# Editing a minibinder against a bacterial RNA 2',3'-cyclic phosphodiesterase

Target, a bacterial RNA 2',3'-cyclic phosphodiesterase: MRLFIALPLSDDVEQFLGGIILDLKQKRGRVKWVASKNIHLTMKFLGETDENKVEAIIESIKSVAAKHKSVECTIDRIGGFPNLRRPRVIWAGIEKKEDNINRLEAIASDIEEEMTPLGFEKESRKFKSHLTLGRVKDNRNLYELTKYLENYRLEPKEILFDKIVLFKSTLTPHGPIYRRLCEAELGGFVFE

Starting minibinder, 64 residues: MKRRFVSTILPDGMPMDLYLIESDEGLYIYDLDAYEEQFAKIDSNGRLWRWDADDAEWVYIKDL

This is the structural model for those sequences.
Amino acid sequence: MRLFIALPLSDDVEQFLGGIILDLKQKRGRVKWVASKNIHLTMKFLGETDENKVEAIIESIKSVAAKHKSVECTIDRIGGFPNLRRPRVIWAGIEKKEDNINRLEAIASDIEEEMTPLGFEKESRKFKSHLTLGRVKDNRNLYELTKYLENYRLEPKEILFDKIVLFKSTLTPHGPIYRRLCEAELGGFVFE
Amino acid sequence: MKRRFVSTILPDGMPMDLYLIESDEGLYIYDLDAYEEQFAKIDSNGRLWRWDADDAEWVYIKDL
Repeated sequence: MRLFIALPLSDDVEQFLGGIILDLKQKRGRVKWVASKNIHLTMKFLGETDENKVEAIIESIKSVAAKHKSVECTIDRIGGFPNLRRPRVIWAGIEKKEDNINRLEAIASDIEEEMTPLGFEKESRKFKSHLTLGRVKDNRNLYELTKYLENYRLEPKEILFDKIVLFKSTLTPHGPIYRRLCEAELGGFVFE
Repeated sequence: MKRRFVSTILPDGMPMDLYLIESDEGLYIYDLDAYEEQFAKIDSNGRLWRWDADDAEWVYIKDL
């Protein structure tokens, strides 16, 4: 089964990003846009995974979630990987100047540590706090879109990450179908 | 399964981070920044395949 671990978005944030995608779709370019309900903040891509590991992965996710509070962030920009001139991926970015990036990195780091004994190699590259909006299929007629993105002014959007989810991904011609195998609430036991 | 991370630079100078999963069915190759789709695989017979996201199908490329 094809798995990844992510922080999901609330309905209002999905609608906000969905509006941005609708605007970007009006530009020329061969982009596979993410359905707004499927936008998420990736913590770790696991890939093809033996079904017999799922219970242990779930217990690890619950353990990590219990140690971390929910995270308030701001979406403040649109960007691209490797860059906005020739992107393979178009994404919405989280503001870097706030302490909240450090909290997201700590969650991602603990997930990496918990996944290592389960046979998932620890990633050495720095955590990327980006929300994928679309994948570029090829560079044909992409200039209008990339020019538009260079001058894009995003109104800052406040968001809350409040859970860690284990997703199963099934690929179809109509896009991926995500099933939530586990939802673990952030913020553990600190209420009084 | 064996899993590996590979950082590389494409011929056009653009970076790409890959995630490799070795299994008895072959080697799966992912673009780590765009894993929402499959990317490529080398099957157990040494054949290279590329993913067609529009049709959700593996497309044969060549023997290695």

The site combines exposed hydrophobic side chains, including target Phe45, Phe81 and Leu171, with many basic ones, including Arg2, Arg88, Arg125, Lys128 and Arg135. The binder meets it with several strands and their connecting loops, and the starting design is the first running best. All structures and binding effects here are computed; none is measured.

## Design 1: p.Asp33Tyr and p.Tyr35Lys

With these two edits, predicted binding is weaker. In a binder loop, Tyr33 still rests on target Phe81 but lacks the aspartate's salt bridges to Arg125 and Lys128. In strand 4, Lys35 touches target Thr42 without the tyrosine's hydrogen bonds. Either loss could contribute.

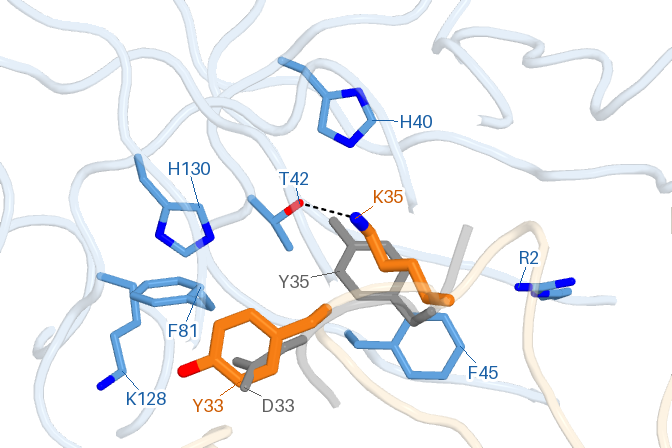
Edits p.Asp33Tyr and p.Tyr35Lys, old side chains gray and new ones orange, with target residues including Thr42, Phe81 and Lys128 in blue. Dashes in these pictures mark polar contacts in a single prediction; only those that persist from model to model count as bonds in the text.

## Design 2: p.Asp17Ser and p.Ala34Tyr

This pair is expected to hurt. Binder Asp17, in strand 2, normally pairs with target Arg125, while loop residue Ala34 lies against target Arg135. The variant cannot be placed reliably, so lost charge and added bulk are only possible explanations.

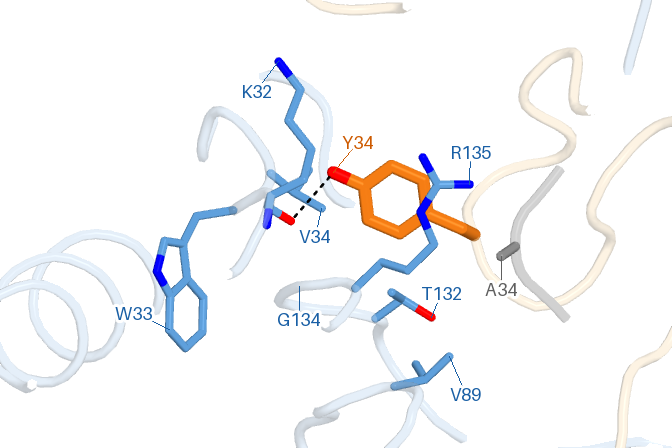
Edit p.Ala34Tyr near target Lys32, Val34 and Arg135.

## Design 3: p.Glu37Trp

Tryptophan at position 37 comes out far ahead in the prediction. The strand 4 glutamate gives up a salt bridge with target Lys32, the binder shifts, and the new ring settles against target Arg2, Phe45 and Gly47. Covering this surface with a broad indole plausibly outweighs an exposed ion pair. This design becomes the running best.

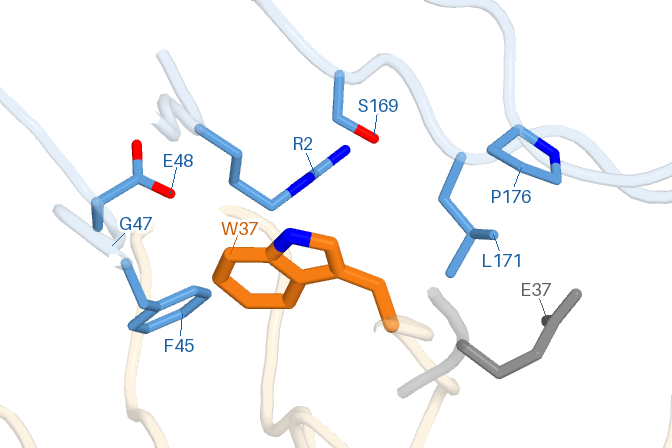
Edit p.Glu37Trp with target Arg2, Phe45, Gly47 and Leu171.

## Design 4: p.Phe5Thr and p.Glu36Gln

The prediction puts this combination behind the running best. In strand 1, Phe5 lies on target Ser124 and Arg125, whereas threonine finds no lasting partner. In strand 4, Gln36 touches target Arg135 but, being neutral, cannot keep the glutamate's salt bridge to it.

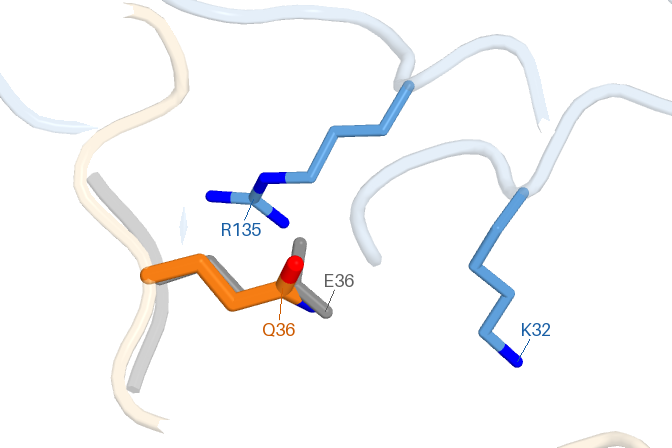
Edit p.Glu36Gln beside target Lys32 and Arg135.

## Design 5: p.Pro15Tyr and p.Tyr35Ser

Together these edits are predicted to be very damaging. Position 15, in strand 2, keeps its backbone hydrogen bond to target Arg88 but loses contact with Pro82. Ser35 only grazes the target, where tyrosine fits against His40, Thr42, His130 and Thr132. Both places may be left underfilled.

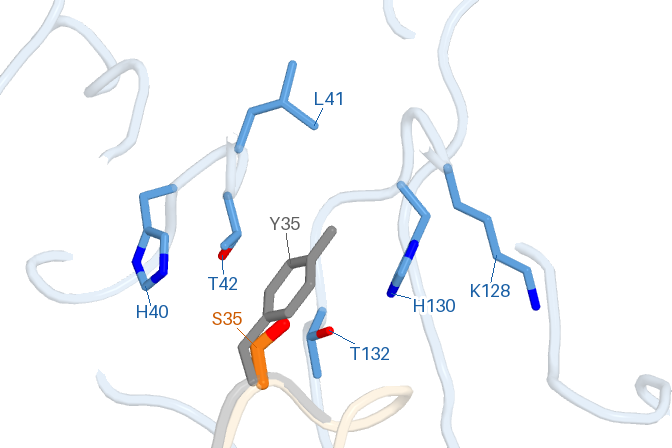
Edit p.Tyr35Ser among target His40, Thr42, His130 and Thr132.

## Design 6: p.Asp33Tyr and p.Trp37Pro

Predicted binding is much weaker with this pair. Binder Tyr33 forfeits salt bridges to target Arg88, Arg125 and Lys128. Binder Pro37 touches target Leu171 in place of the surface around Phe45, and the binder moves. The design cannot separate the two effects.

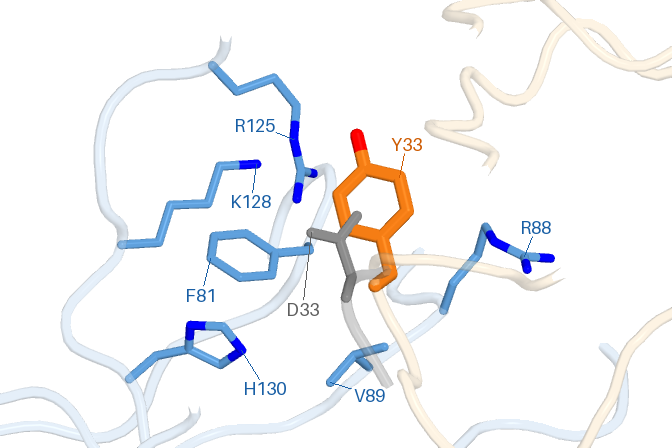
Edit p.Asp33Tyr with target Phe81, Arg88, Arg125 and Lys128.

## Design 7: p.Leu10His and p.Asp33Leu

These edits are expected to hurt badly. Leu10, in strand 1, only brushes target Arg88, while binder Asp33 sits in a basic cluster. Removing its charge is the likelier cause, but no dependable model of the complex confirms this.

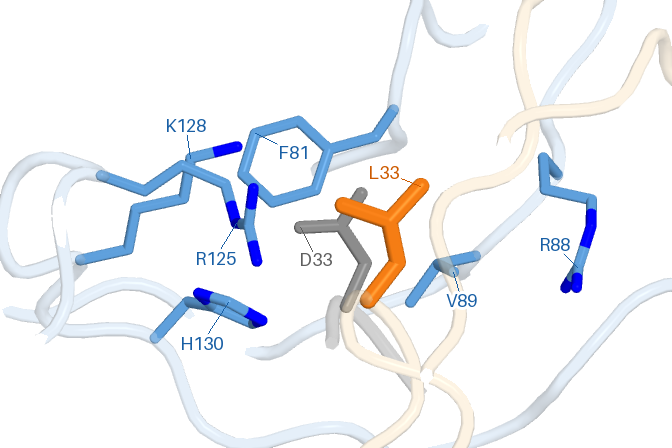
Edit p.Asp33Leu near target Arg88, Arg125 and Lys128.

## Design 8: p.Glu22His and p.Tyr35His

The two histidines are predicted to be tolerated, with little change, so the running best stays. Position 22, in strand 2, has no stable target contact either way. Binder His35 retains only target Thr42, losing the hydrogen bonds to His130, which suggests that those bonds are dispensable.

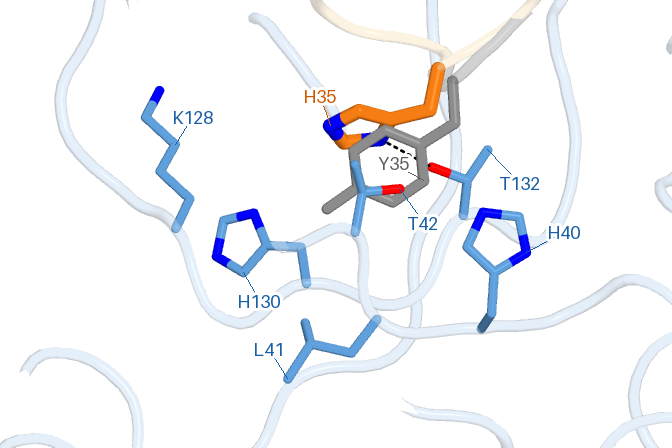
Edit p.Tyr35His with target His40, Thr42 and His130.

## Design 9: p.Leu32Glu

Glutamate at position 32 falls far behind in the prediction. The loop leucine leans on target Arg125 and hydrogen-bonds to it through the backbone. An acid might seem a good partner, yet the variant has no reliable placement. It may sacrifice nonpolar packing while crowding charge between binder Asp31 and Asp33.

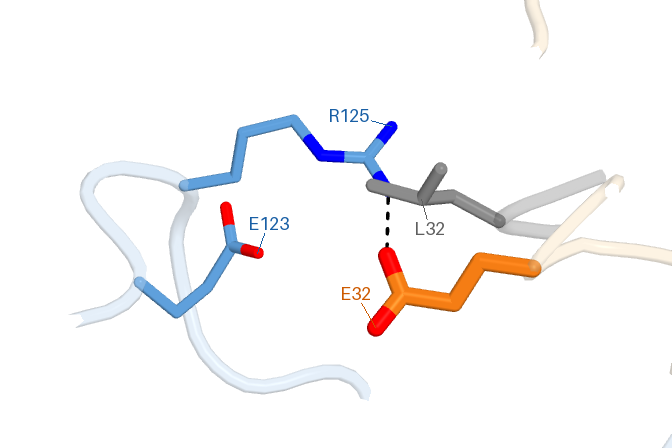
Edit p.Leu32Glu beside target Glu123 and Arg125.

## Design 10: p.Arg3Glu and p.Arg50Gly

Replacing both arginines weakens predicted binding. In strand 1, Glu3 loses the salt bridge to target Glu121 and hydrogen-bonds to the backbone of Glu48 instead. In strand 5, Gly50 removes a positive charge near target Arg135, though glycine may also loosen the strand.

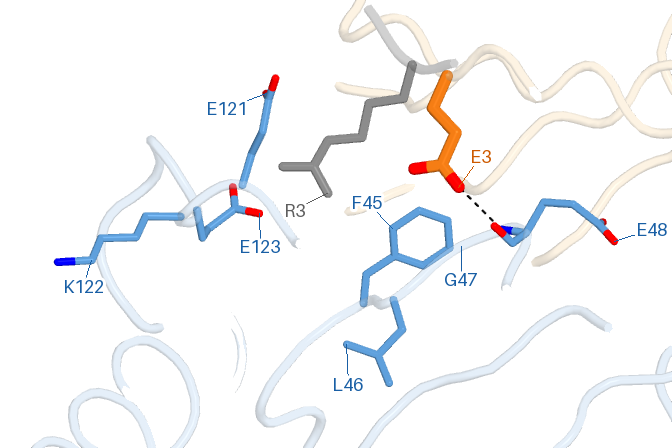
Edit p.Arg3Glu with target Glu48, Glu121 and Lys122.

## Design 11: p.Phe5Val and p.Asp31Leu

This combination is predicted to be highly damaging. It removes the binder ring that covers target Ser124 and Arg125, and the strand 3 acid that pairs with target Arg88. The resulting arrangement is too uncertain to assign new contacts.

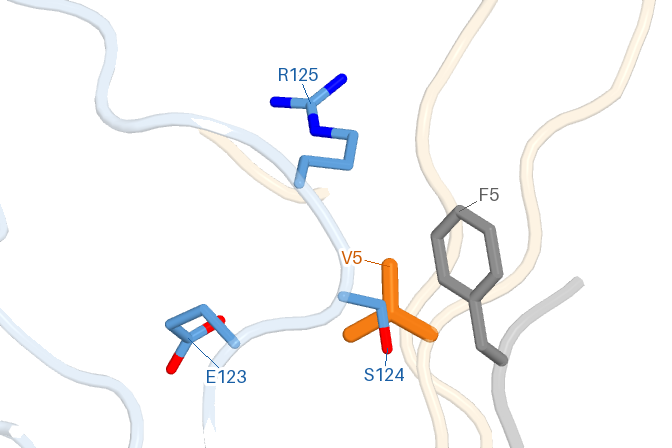
Edit p.Phe5Val, overlaid on the earlier design's pose, with target Glu123, Ser124 and Arg125.

## Design 12: p.Tyr19Trp

Tryptophan at position 19 makes predicted binding much weaker. Either ring in this strand 2 position reaches target Phe45, but only tyrosine hydrogen-bonds to Glu123 and the Ser124 backbone. Binder Arg3 also loses its salt bridge. The spot seems to suit a smaller ring carrying a hydroxyl.

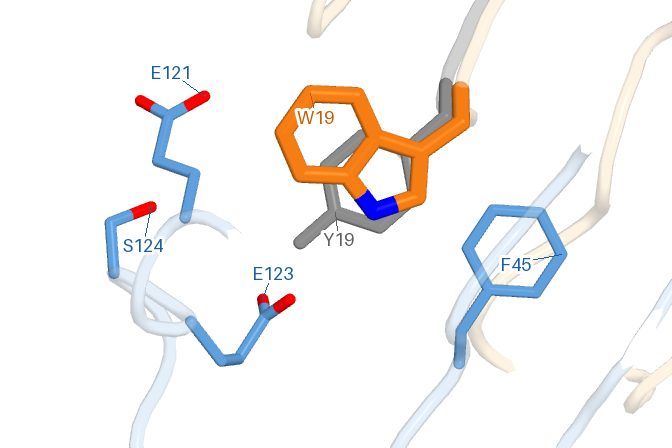
Edit p.Tyr19Trp among target Phe45, Glu123 and Ser124.

## Design 13: p.Trp37Pro

On its own, proline at position 37 is expected to hurt greatly. Contact with target Arg2, Phe45 and Gly47 gives way to contact with Arg135 as the binder shifts. Losing the indole probably explains much of this, and proline also fits poorly in strands.

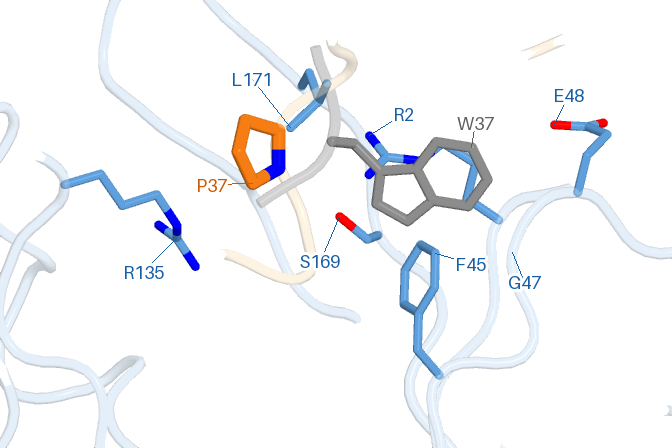
Edit p.Trp37Pro with target Arg2, Phe45, Gly47 and Arg135.

## Design 14: p.Tyr35His and p.Gln38Phe

With these two edits, predicted binding is stronger, and both enter the running best. In strand 4, Phe38 rests against target Arg135, which glutamine only skims, while binder His35 again keeps just target Thr42. Aromatic rings pair well with arginine, and design 8 points toward Phe38 as the source of the gain, but that edit is never tested alone.

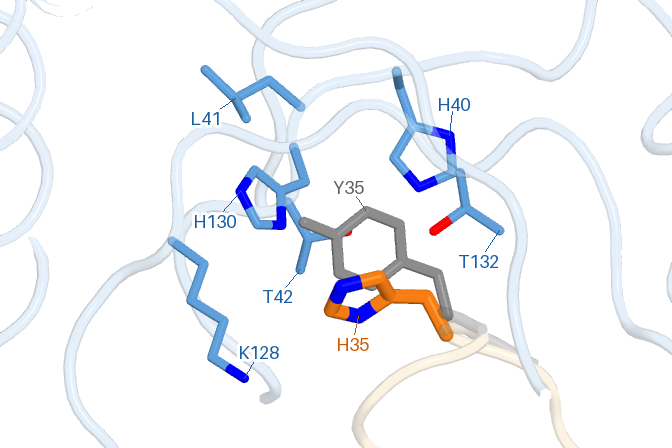
Edit p.Tyr35His near target Thr42, His130 and Thr132.

## Design 15: p.Leu10Met and p.Glu25Arg

This design comes out behind the new running best in the prediction. Binder Met10 loses a faint contact with target Arg88. Loop residue Glu25 pairs with target Arg2 while lying near Glu48, and arginine swaps the attraction and the repulsion. Packing on target Phe81 and Pro82 also thins, leaving the cause unclear.

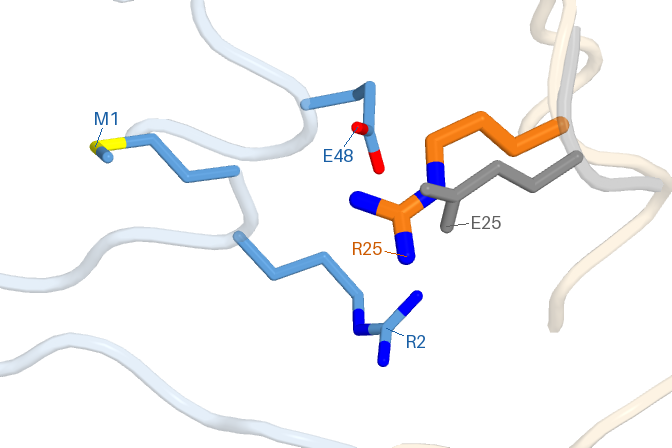
Edit p.Glu25Arg with target Met1, Arg2 and Glu48.

## Design 16: p.Asp33Tyr

Tyrosine at position 33, now alone, is predicted to be severely damaging. Contact with target Phe81 survives, but the salt bridges to Arg88, Arg125 and Lys128 disappear, as does a backbone hydrogen bond to Thr132. This cluster appears to need a compact acid, consistent with every replacement tried here.

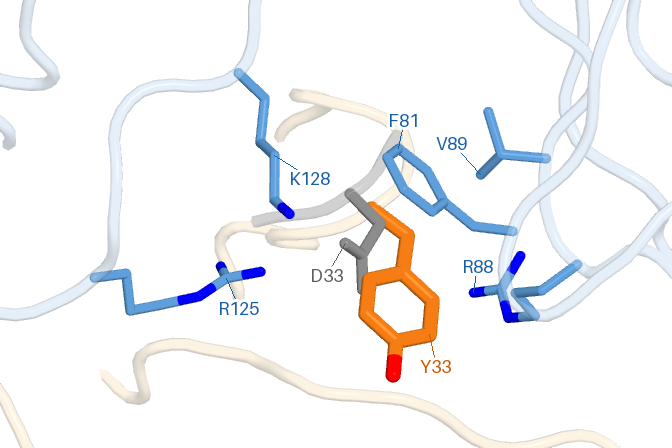
Edit p.Asp33Tyr among target Phe81, Arg88, Arg125 and Lys128.

## Design 17: p.Ala34Met and p.Phe38Lys

The pair lands far behind in the prediction. Binder Met34 reaches beyond target Arg135 to Lys32, Val34 and Gly134, but binder Lys38 leaves target Arg135 and scarcely meets Leu171. Binder Phe5 also loses its contacts. Crowding at 34, or a positive charge replacing the ring at 38, could be responsible.

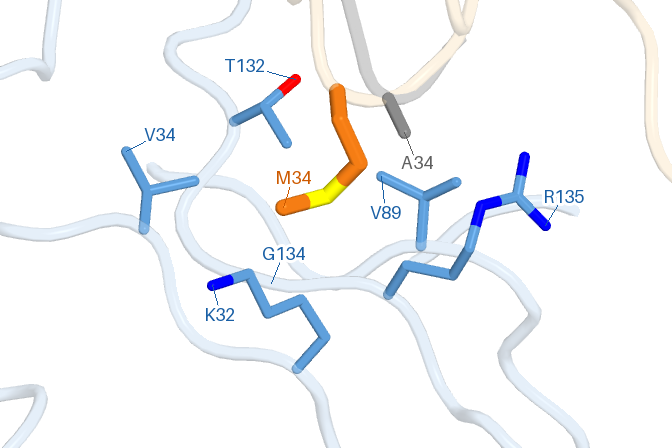
Edit p.Ala34Met with target Lys32, Val34, Gly134 and Arg135.

## The final design: p.Tyr35His, p.Glu37Trp and p.Gln38Phe

Design 14 is the overall best, with predicted binding much stronger than at the start and a confidently modelled interface.

Final sequence: MKRRFVSTILPDGMPMDLYLIESDEGLYIYDLDAHEWFFAKIDSNGRLWRWDADDAEWVYIKDL

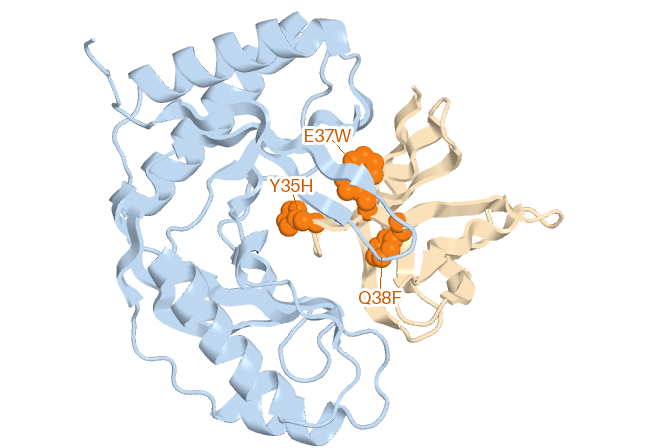
The final complex, target pale blue and binder pale orange, with binder His35, Trp37 and Phe38 as orange spheres.

## What this target wants from a binder

The predictions favor acids aimed at the target's basic residues, together with rings covering the surface around target Phe45. Single edits give the firmest evidence. Binder position 33 favors aspartate, facing target Arg88, Arg125 and Lys128. Position 37 favors tryptophan, spread over target Arg2, Phe45, Gly47 and Leu171. Position 19 favors tyrosine, which combines packing with hydrogen bonds, and position 32 favors leucine over an acid, even beside an arginine.

Paired edits give more tentative support to rings at binder positions 5 and 38, tyrosine or histidine at 35, a small residue at 34, proline at 15, arginine at 3, and acids at 17, 25, 31 and 36.

The predictions argue against removing the charge at binder position 33, placing proline at 37, enlarging Tyr19 to tryptophan, or adding an acid merely because the target is basic nearby.